# Mutating an antibody Fv against an AMIN-like domain

Target, an AMIN-like domain-containing (lipo)protein from Actinokineospora: MTTLTALTAIRVGRHETFDRVVLDFTGPVPQVAHEFTDELISDPSGEIEWLTGSEFIQLTLQPAAAHDDAGNPTFPGPRKFRTRELANVQAVVVDGDFEGVLSVGLGLRVRTSVKVFDLASPNRLVIDVAH

Starting antibody Fv: VH: QVQLVQSGAEVKKPGASVKVSCKASGYTFTEFMISWVRQAPGQGLEWMGVIRSDGDTEYAQKLQGRVTMTTDTSTSTAYMELRSLRSDDTAVYYCARNFKHYLDVWGQGTTVTVSS VL: DIQMTQSPSSLSASVGDRVTITCRASEDIYIRLSWYQQKPGKAPKLLIYAAQLRQTGVPSRFSGSGSGTDFTLTISSLQPEDFATYYCQQSRKPSTFGQGTKLEIK

A model of the two together, with the target as the first chain:
């Protein structure tokens, strides 16, 4: 039996010099790649994903899902939401959840530095976006 | 099982056209783009272009004006037509499914030979 | 068009060796780089996408790295089935492949 790690929450917090976005997982934190981009792309179609922001970060995570083995969502929040409490990150979207590949987009007001790292206990991916 | 099955080998004369088909199965055809890639004997891979199921296309510049890519969503089939064939168009022609912009599933290839 | 240059064009190696293949883009392609393996008479097979993500079913001895213009594919301990030709591909603009790297048994 193979069980993908699953996204269970997206949490955000404004800090003094950066915005923090945290992705919580049921199991091991997946491999992650990220890039700054001028457009977000929905998986698997490759269509443009419309999100609030002037600059974007596209995260691609594998192996991972936002649903369980029965196909039920594991992330209870909306697919797309605004982050009005943050300074630079304006919105978040789950823009792909197919064949063990999870995609998450961040809309930014301005392109700044980003740090991406994982933590354990609990398993989570942290994305810190400078103001 | 995701699978792309291509039409059989073709032998053509210079100046003719060829149309290669690529039938998809095991996934929702309209959710993915299809790319075409060719490989001349003993040579590397050459990207030819990409088509979405809605007909939107992007072609390699050197082939612009000679190539047409289409789809038939009712049969889950992509087509690539190359016109005004030359001997240097002799190659194996592949279709491949795009996951975003990456070619994750490939057809078996179709050999096209252009000879007088 | 973005030119992709692979290095080396060919190399010979023994089972168990660590092998490194590089790919250089003529302009910034961010992380929009994939690696393919092709054996004679067969279609290419995707190994690595987004510069560093391993496709499902690809052994962990394959790894990718890089961003911007310089990218690397590494095989940490070469196996008999790894002798093949390897291609990189950029997907930022109209896509282009590197010329290929033939990996042969010594």
């Amino acid at each position: 039996m193979t069980t993908l790690t699953a996204l269970t929450a997206i949490r955000v917090g404004r800090h003094e010099t950066f915005d923090r976005v945290v992705l919580d997982f049921t199991g091991p934190v997946p491999q992650v790649a990220h890039e700054f981009t001028d457009e977000l792309i929905s998986d698997p179609s490759g269509e443009i994903e419309w999100l609030t922001g002037s600059e974007f970060i596209q995260l691609t995570l594998q192996p991972a899902a936002a649903h369980d083995d029965a196909g039920n969502p594991t992330f209870p929040g909306p697919r797309k939401f605004r982050t009005r409490e943050l300074a630079n990150v304006q919105a978040v979207v789950v823009d792909g959840d197919f064949e063990g590949v999870l995609s998450v987009g961040l809309g930014l007001r301005v392109r700044t530095s980003v740090k991406v790292f994982d933590l354990a206990s609990p398993n989570r991916l942290v994305i810190d976006v400078a103001h | 099982q995701v699978q792309l099955v291509q039409s059989g080998a073709e032998v053509k004369k210079p100046g003719a056209s060829v149309k290669v088909s690529c039938k998809a199965s095991g996934y929702t055809f309209t959710e993915f783009m299809i790319s075409w890639v060719r490989q001349a004997p003993g040579q590397g891979l050459e990207w030819m272009g990409v088509i979405r199921s809605d007909g939107d296309t992007e072609y390699a510049q050197k082939l612009q004006g000679r190539v047409t890519m289409t789809t038939d969503t009712s049969t889950s089939t992509a087509y690539m037509e190359l016109r005004s064939l030359r001997s240097d168009d002799t190659a194996v022609y592949y279709c491949a499914r795009n996951f975003k912009h990456y070619l994750d599933v490939w057809g078996q290839g179709t050999t096209v030979t252009v000879s007088s | 068009d973005i030119q992709m240059t692979q290095s080396p064009s060919s190399l010979s190696a023994s089972v168990g060796d660590r092998v490194t293949i590089t790919c250089r883009a003529s302009e910034d392609i961010y992380i929009r780089l994939s690696w393919y393996q092709q054996k004679p008479g067969k279609a290419p097979k995707l190994l690595i996408y987004a510069a560093q993500l391993r496709q499902t079913g690809v052994p962990s001895r394959f790894s990718g790295s890089g961003s911007g213009t310089d990218f690397t594919l590494t095989i940490s301990s070469l196996q008999p089935e790894d002798f093949a030709t390897y291609y990189c591909q950029q997907s930022r603009k109209p896509s282009t492949f590197g010329q290929g790297t033939k990996l042969e048994i010594k």

Binder residues are marked HC (heavy chain) or LC (light chain) and numbered sequentially along each chain, not by an antibody scheme. Unmarked residues belong to the target. Every structure and outcome here is a model's prediction, untested by experiment.

The site combines strands and acidic loops. The HC meets the Asp43–Pro44–Ser45 loop and nearby Phe98, Glu99 and Val101. The LC lies along the strand from Gln31 to Thr37 and reaches Thr60 and Gln62. Each round mutates the running best, initially the starting Fv, and is compared with it.

## Round 1: HC M33P and LC P94L

The HC M33P, LC P94L variant's engagement with the target likely intensifies greatly. In CDR-H1, HC Met33 only grazes Ser45 and Gly46, whereas HC Pro33 rests against Ser45. HC Glu31 loses its backbone hydrogen bond to Ser45, and LC position 94, in CDR-L3, has no lasting target contact either way.

Proline's compact, rigid ring may suit this loop better than flexible methionine, but neither mutation is tested alone. Both enter the running best.

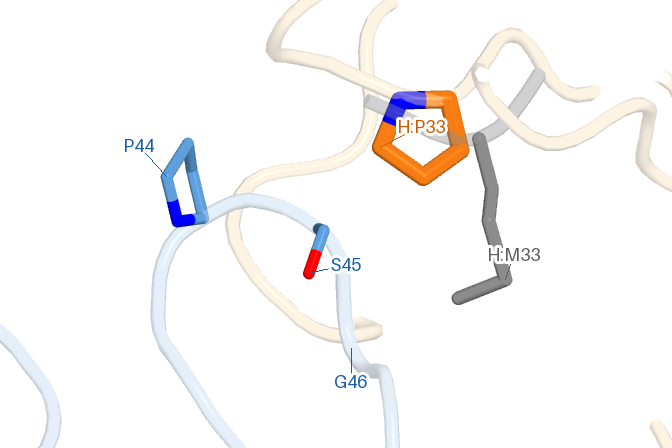
HC M33P beside Pro44, Ser45 and Gly46, with the old side chain in gray, the new one in orange and target residues in blue. In every panel, a dashed line is a polar contact in that particular model; only those that persist from model to model count as bonds in the text.

## Round 2: HC F32Y and HC R52G

The binder with HC F32Y and R52G is a weaker predicted hit than the running best. HC Tyr32 keeps the phenylalanine's contact with Pro44 and adds a hydrogen bond to Glu99. In CDR-H2, HC Gly52 gives up the arginine's light touch on Ser45.

Glycine may loosen the CDR, or the new hydrogen bond may not repay the cost of displacing water. The pair is dropped.

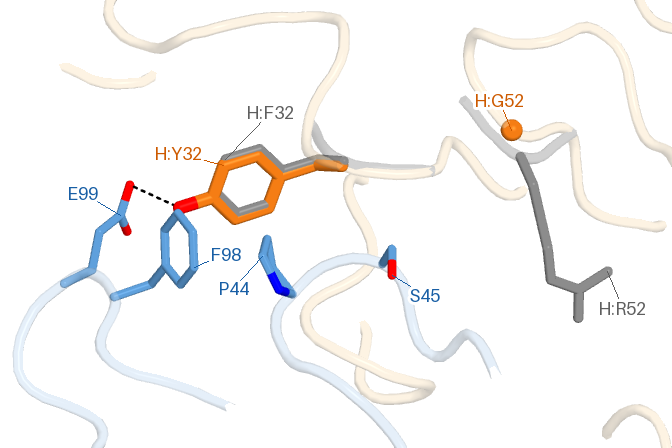
HC F32Y and R52G with Pro44, Ser45, Phe98 and Glu99.

## Round 3: HC F99L

The HC F99L variant is predicted to show sharply reduced binding. HC Phe99, in CDR-H3, nestles among Asp43, Pro44, Phe98 and Val101. Leucine keeps Pro44 and Val101 but loses Asp43 and Phe98.

Hydrophobicity alone seems insufficient here: the broad, flat ring probably spans a surface that leucine cannot. HC Phe99 stays.

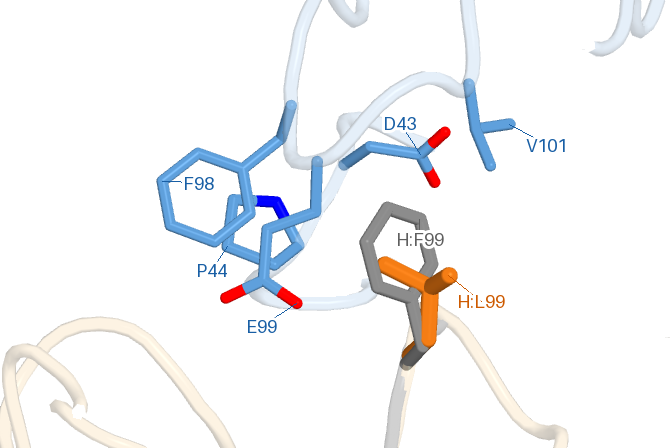
HC F99L with Asp43, Pro44, Phe98, Glu99 and Val101.

## Round 4: HC N98Q, LC I31L and LC Y49F

With HC N98Q, LC I31L and LC Y49F, affinity probably sinks below the running best. HC position 98 skims Pro44 before and after. LC Leu31 retains isoleucine's contacts with Ala33, His34 and Glu35. In the framework, LC Phe49 settles against Gln62, which the tyrosine only brushes.

The losses appear nearby: LC Arg32 no longer lies against Glu35, and LC Gln52 loses both its contact with Ala33 and its hydrogen bond to the Val32 backbone. The LC may sit less snugly on the strand. None of the mutations is kept.

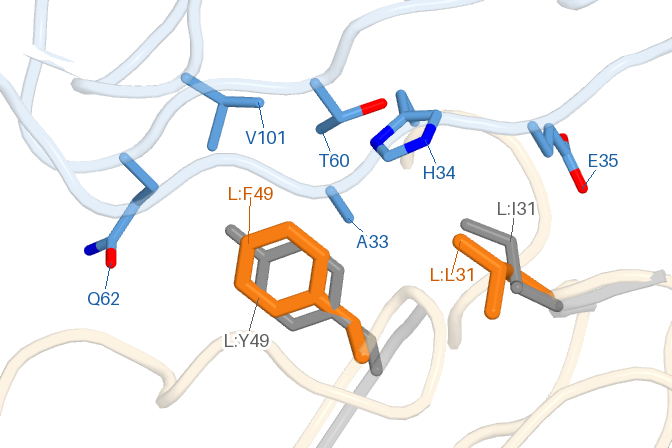
LC I31L and Y49F with Ala33, His34, Glu35, Thr60, Gln62 and Val101.

## Round 5: HC F32Q, HC R52K and HC F99Y

The HC F32Q, R52K, F99Y variant's engagement likely fades markedly. HC Gln32 still meets Pro44 and also reaches Phe98, while HC Glu31 loses its own contact with Phe98. HC Lys52 lacks the arginine's slight contact with Ser45. HC Tyr99 preserves the ring's contacts and adds a hydrogen bond to Asp43.

These contacts do not explain so large a drop, though extra polar groups around Pro44 and Phe98 could be costly to bury. The running best stands.

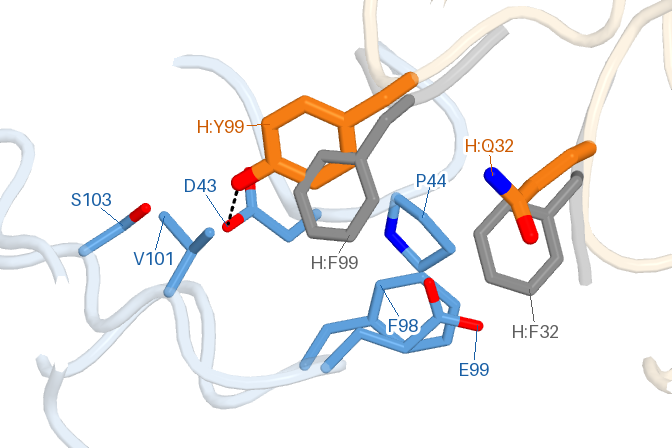
HC F99Y and F32Q with Asp43, Pro44, Phe98, Glu99 and Val101.

## Round 6: HC K100A

The binder with HC K100A is a stronger predicted hit than the running best. HC Lys100, in CDR-H3, leans on Asp43 and forms a salt bridge with it. Alanine gives up both interactions but keeps the backbone-to-backbone hydrogen bond with Pro44.

A salt bridge is not automatically a net gain. Immobilizing a long lysine and stripping water from its charge may cost more than the pairing returns. HC Ala100 is carried forward.

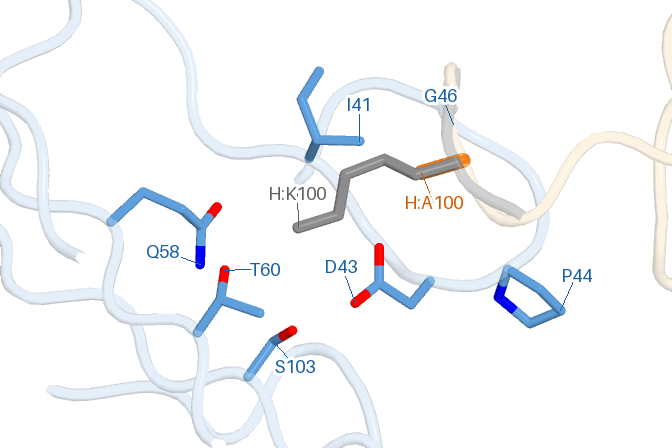
HC K100A with Ile41, Asp43, Pro44 and Ser103.

## Round 7: HC R97H

The HC R97H variant is predicted to show much reduced binding, and the model cannot place it reliably on the target. HC Arg97, at the base of CDR-H3, forms a salt bridge with Glu99. Histidine is shorter and mostly neutral, so it is unlikely to sustain that pairing.

HC Asp104 also lies near Glu99, and the arginine may offset the repulsion between these acids. HC Arg97 is retained.

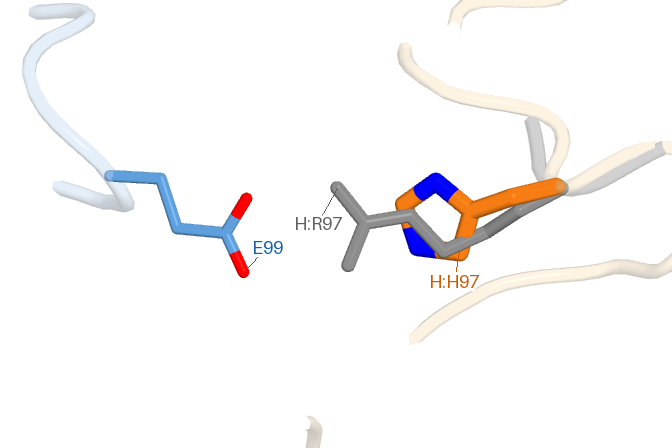
HC R97H and Glu99, with the variant laid onto the earlier design's pose.

## Round 8: HC F99H and HC A100Q

The HC F99H, A100Q variant's affinity probably sinks far below the running best. HC His99 keeps Pro44, Phe98 and Val101, but meets Asp43 through a hydrogen bond instead of close packing. HC Gln100 keeps the backbone bond to Pro44, touches Asp43 and hydrogen-bonds to Ser103. HC Phe32 and LC Tyr49 also gain contacts.

The added contacts do not account for the result. A polar ring may suit this largely nonpolar patch poorly, or glutamine may bring back the costs of a long side chain. Both are discarded.

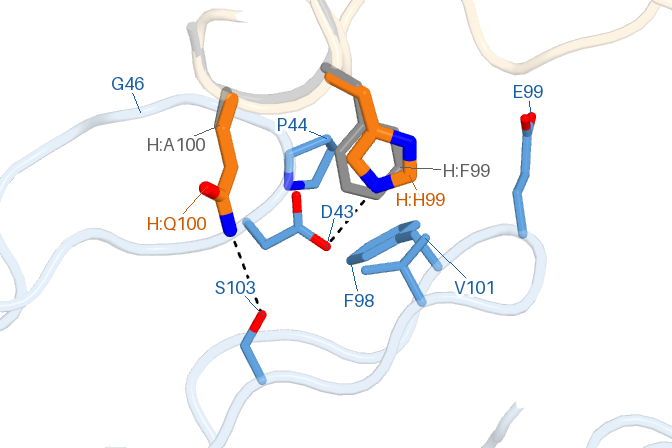
HC F99H and A100Q with Asp43, Pro44, Phe98, Val101 and Ser103.

## Round 9: HC Y102W, HC L103F and LC Y30S

The HC Y102W, HC L103F, LC Y30S variant's engagement likely intensifies. In CDR-L1, LC Tyr30 merely skirts Glu35 and Phe36, while LC Ser30 hydrogen-bonds to Glu35. HC Trp102 loses the tyrosine's faint contact with Val101, and HC position 103 has no stable target contact before or after.

Serine's short hydroxyl may be better placed for the carboxylate, and the larger aromatics may support CDR-H3 from within. Their shares cannot be separated, and all three join the running best.

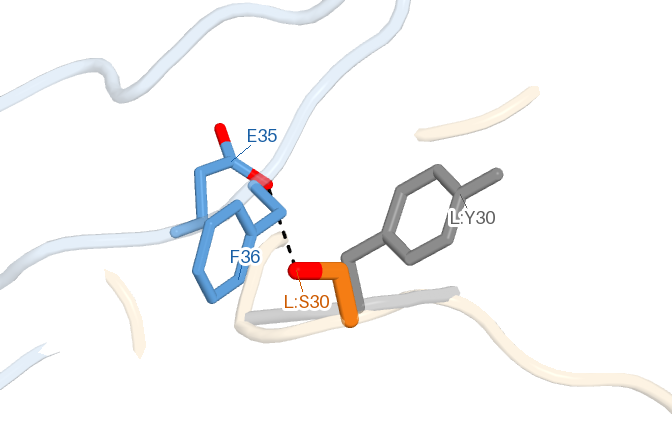
LC Y30S with Glu35 and Phe36.

## Round 10: LC Y49F

The binder with LC Y49F is predicted to be a hit comparable to the running best. LC Tyr49 lightly touches Thr60, Gln62 and Val101, while phenylalanine sits more firmly against Gln62.

The hydroxyl appears to matter little. This points toward HC N98Q or LC I31L as the trouble in round 4, although the background has since changed. LC Tyr49 remains.

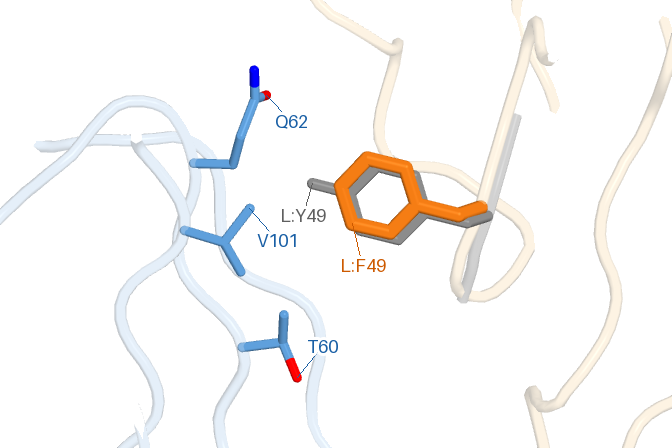
LC Y49F with Thr60, Gln62 and Val101.

## Round 11: HC P33V, LC R32T and LC Y49V

The HC P33V, LC R32T, LC Y49V variant is predicted to show greatly reduced binding. No dependable pose emerges, so only the old contacts can guide us.

LC Arg32 forms a salt bridge with Glu35 and a hydrogen bond to Thr37, and threonine has neither its charge nor its reach. The valines replace the proline against Ser45 and the aromatic ring near Gln62. Any of these could contribute, and none is adopted.

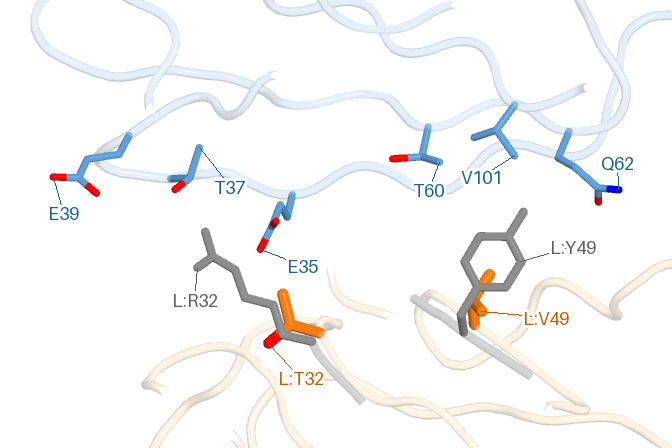
LC R32T and Y49V with Glu35, Thr37, Thr60 and Gln62, laid onto the earlier design's pose.

## Round 12: HC P33K, LC S30R and LC Q52K

With HC P33K, LC S30R and LC Q52K, affinity probably falls far below the running best, and the binder's placement is uncertain. The mutations replace the proline at Ser45, the serine bonded to Glu35, and the CDR-L2 glutamine that meets Ala33 and the Val32 backbone.

Positive charge might seem a natural match for an acidic site, but these long side chains may not fit where compact or neutral ones do. The running best is unchanged.

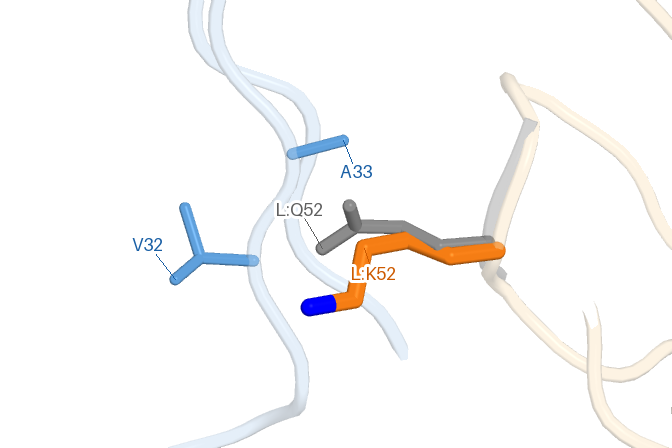
LC Q52K with Val32 and Ala33, laid onto the earlier design's pose.

## Round 13: HC R52Q, HC S53N and HC A100Y

The HC R52Q, S53N, A100Y variant's engagement likely fades steeply. In the running best, HC Arg52 now hydrogen-bonds to the Ser45 backbone, whereas glutamine only grazes that residue. HC Asn53 trades serine's slight contact with Glu47 for one with Ser45. HC Tyr100 keeps the backbone bond and spreads over Ile41, Asp43 and Pro44.

Meanwhile, HC Phe99 shifts from Asp43 toward Glu99, HC Glu31 loses Phe98, and LC Ile31 loses Ala33. The bulky tyrosine may displace its neighbors, though the lost hydrogen bond could matter too. All three are dropped.

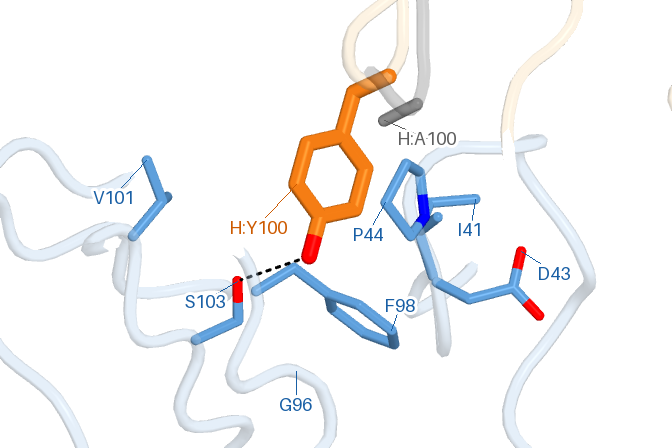
HC A100Y with Ile41, Asp43, Pro44, Phe98 and Val101.

## Round 14: HC P33V, HC A100L and LC I31L

The binder with HC P33V, HC A100L and LC I31L is a far weaker predicted hit than the running best, with no trustworthy pose. Valine removes the proline ring at Ser45, HC Leu100 adds bulk beside Pro44, and LC Leu31 moves the branch of a side chain lying along Ala33 to Glu35.

All three remain nonpolar, which suggests that shape matters, but no single cause can be identified. The set is rejected.

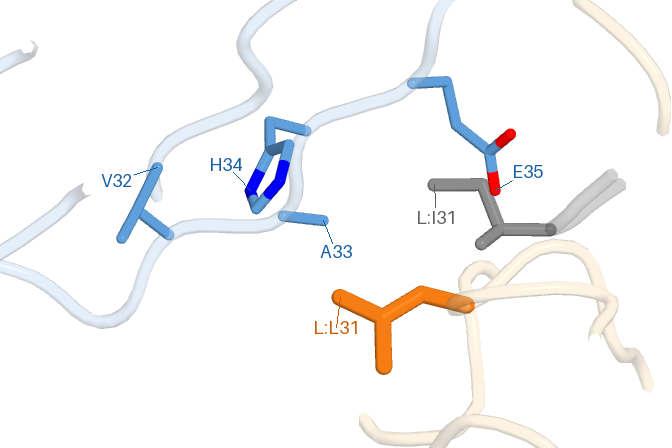
LC I31L with Val32, Ala33, His34 and Glu35.

## Round 15: HC R52P, LC Y49R and LC T56Y

The HC R52P, LC Y49R, LC T56Y variant is predicted to show reduced binding. HC Pro52 cannot donate the arginine's hydrogen bond to Ser45, and LC Tyr56 loses the threonine's bond to Gln62. LC Arg49 and LC Gln55 form new bonds to Gln62, and the HC Asp54 backbone gains one to Glu47, while LC Gln52 slips off Ala33.

The new bonds apparently fail to compensate for the losses, and these mutations are left out.

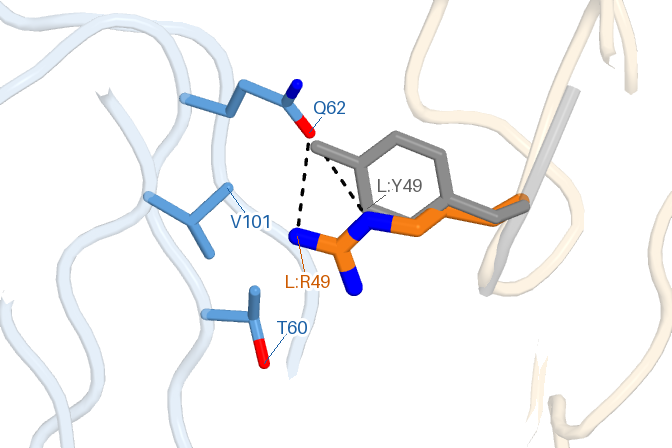
LC Y49R with Thr60, Gln62 and Val101.

## The resulting design

The overall best comes from round 9 and carries HC M33P, K100A, Y102W and L103F with LC Y30S and P94L. It is predicted to bind far better than the starting Fv, and its interface is modelled with confidence.

Final sequence: VH: QVQLVQSGAEVKKPGASVKVSCKASGYTFTEFPISWVRQAPGQGLEWMGVIRSDGDTEYAQKLQGRVTMTTDTSTSTAYMELRSLRSDDTAVYYCARNFAHWFDVWGQGTTVTVSS VL: DIQMTQSPSSLSASVGDRVTITCRASEDISIRLSWYQQKPGKAPKLLIYAAQLRQTGVPSRFSGSGSGTDFTLTISSLQPEDFATYYCQQSRKLSTFGQGTKLEIK

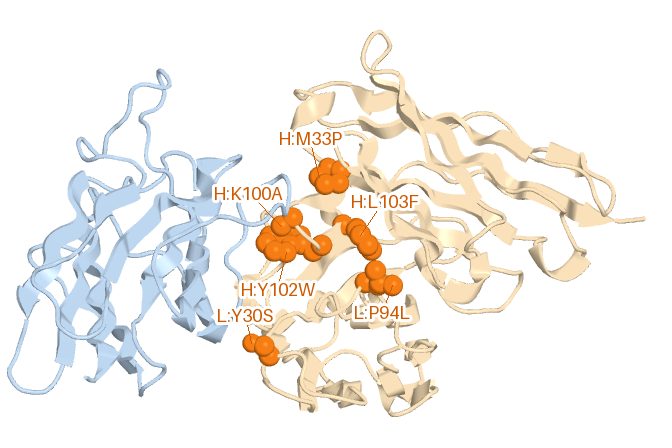
The final complex, with the target in pale blue, the binder in pale orange and side chains that differ from the start as orange spheres.

## What this target wants

The clearest preferences come from single mutations in CDR-H3. The predictions favor arginine at HC 97 to pair with Glu99, phenylalanine at HC 99 to cover Asp43, Pro44, Phe98 and Val101, and a small alanine at HC 100, whose backbone binds Pro44.

Evidence elsewhere comes mostly from combined mutations. It favors HC Phe32 against Pro44, compact HC Pro33 against Ser45, and HC Arg52 as a donor to the Ser45 backbone. Along the strand, it favors LC Ser30 and LC Arg32 at Glu35, nonpolar LC Ile31 beside them, and neutral LC Gln52 at the Val32 backbone. LC Leu53 and LC Thr56 complete the modelled contact, and either tyrosine or phenylalanine serves at LC 49.

The predictions argue against long side chains at HC 100, smaller or more polar ones at HC 99, and adding positive charge simply because the site is acidic. They favor preserving the fit around Pro44 and along the strand over collecting extra hydrogen bonds.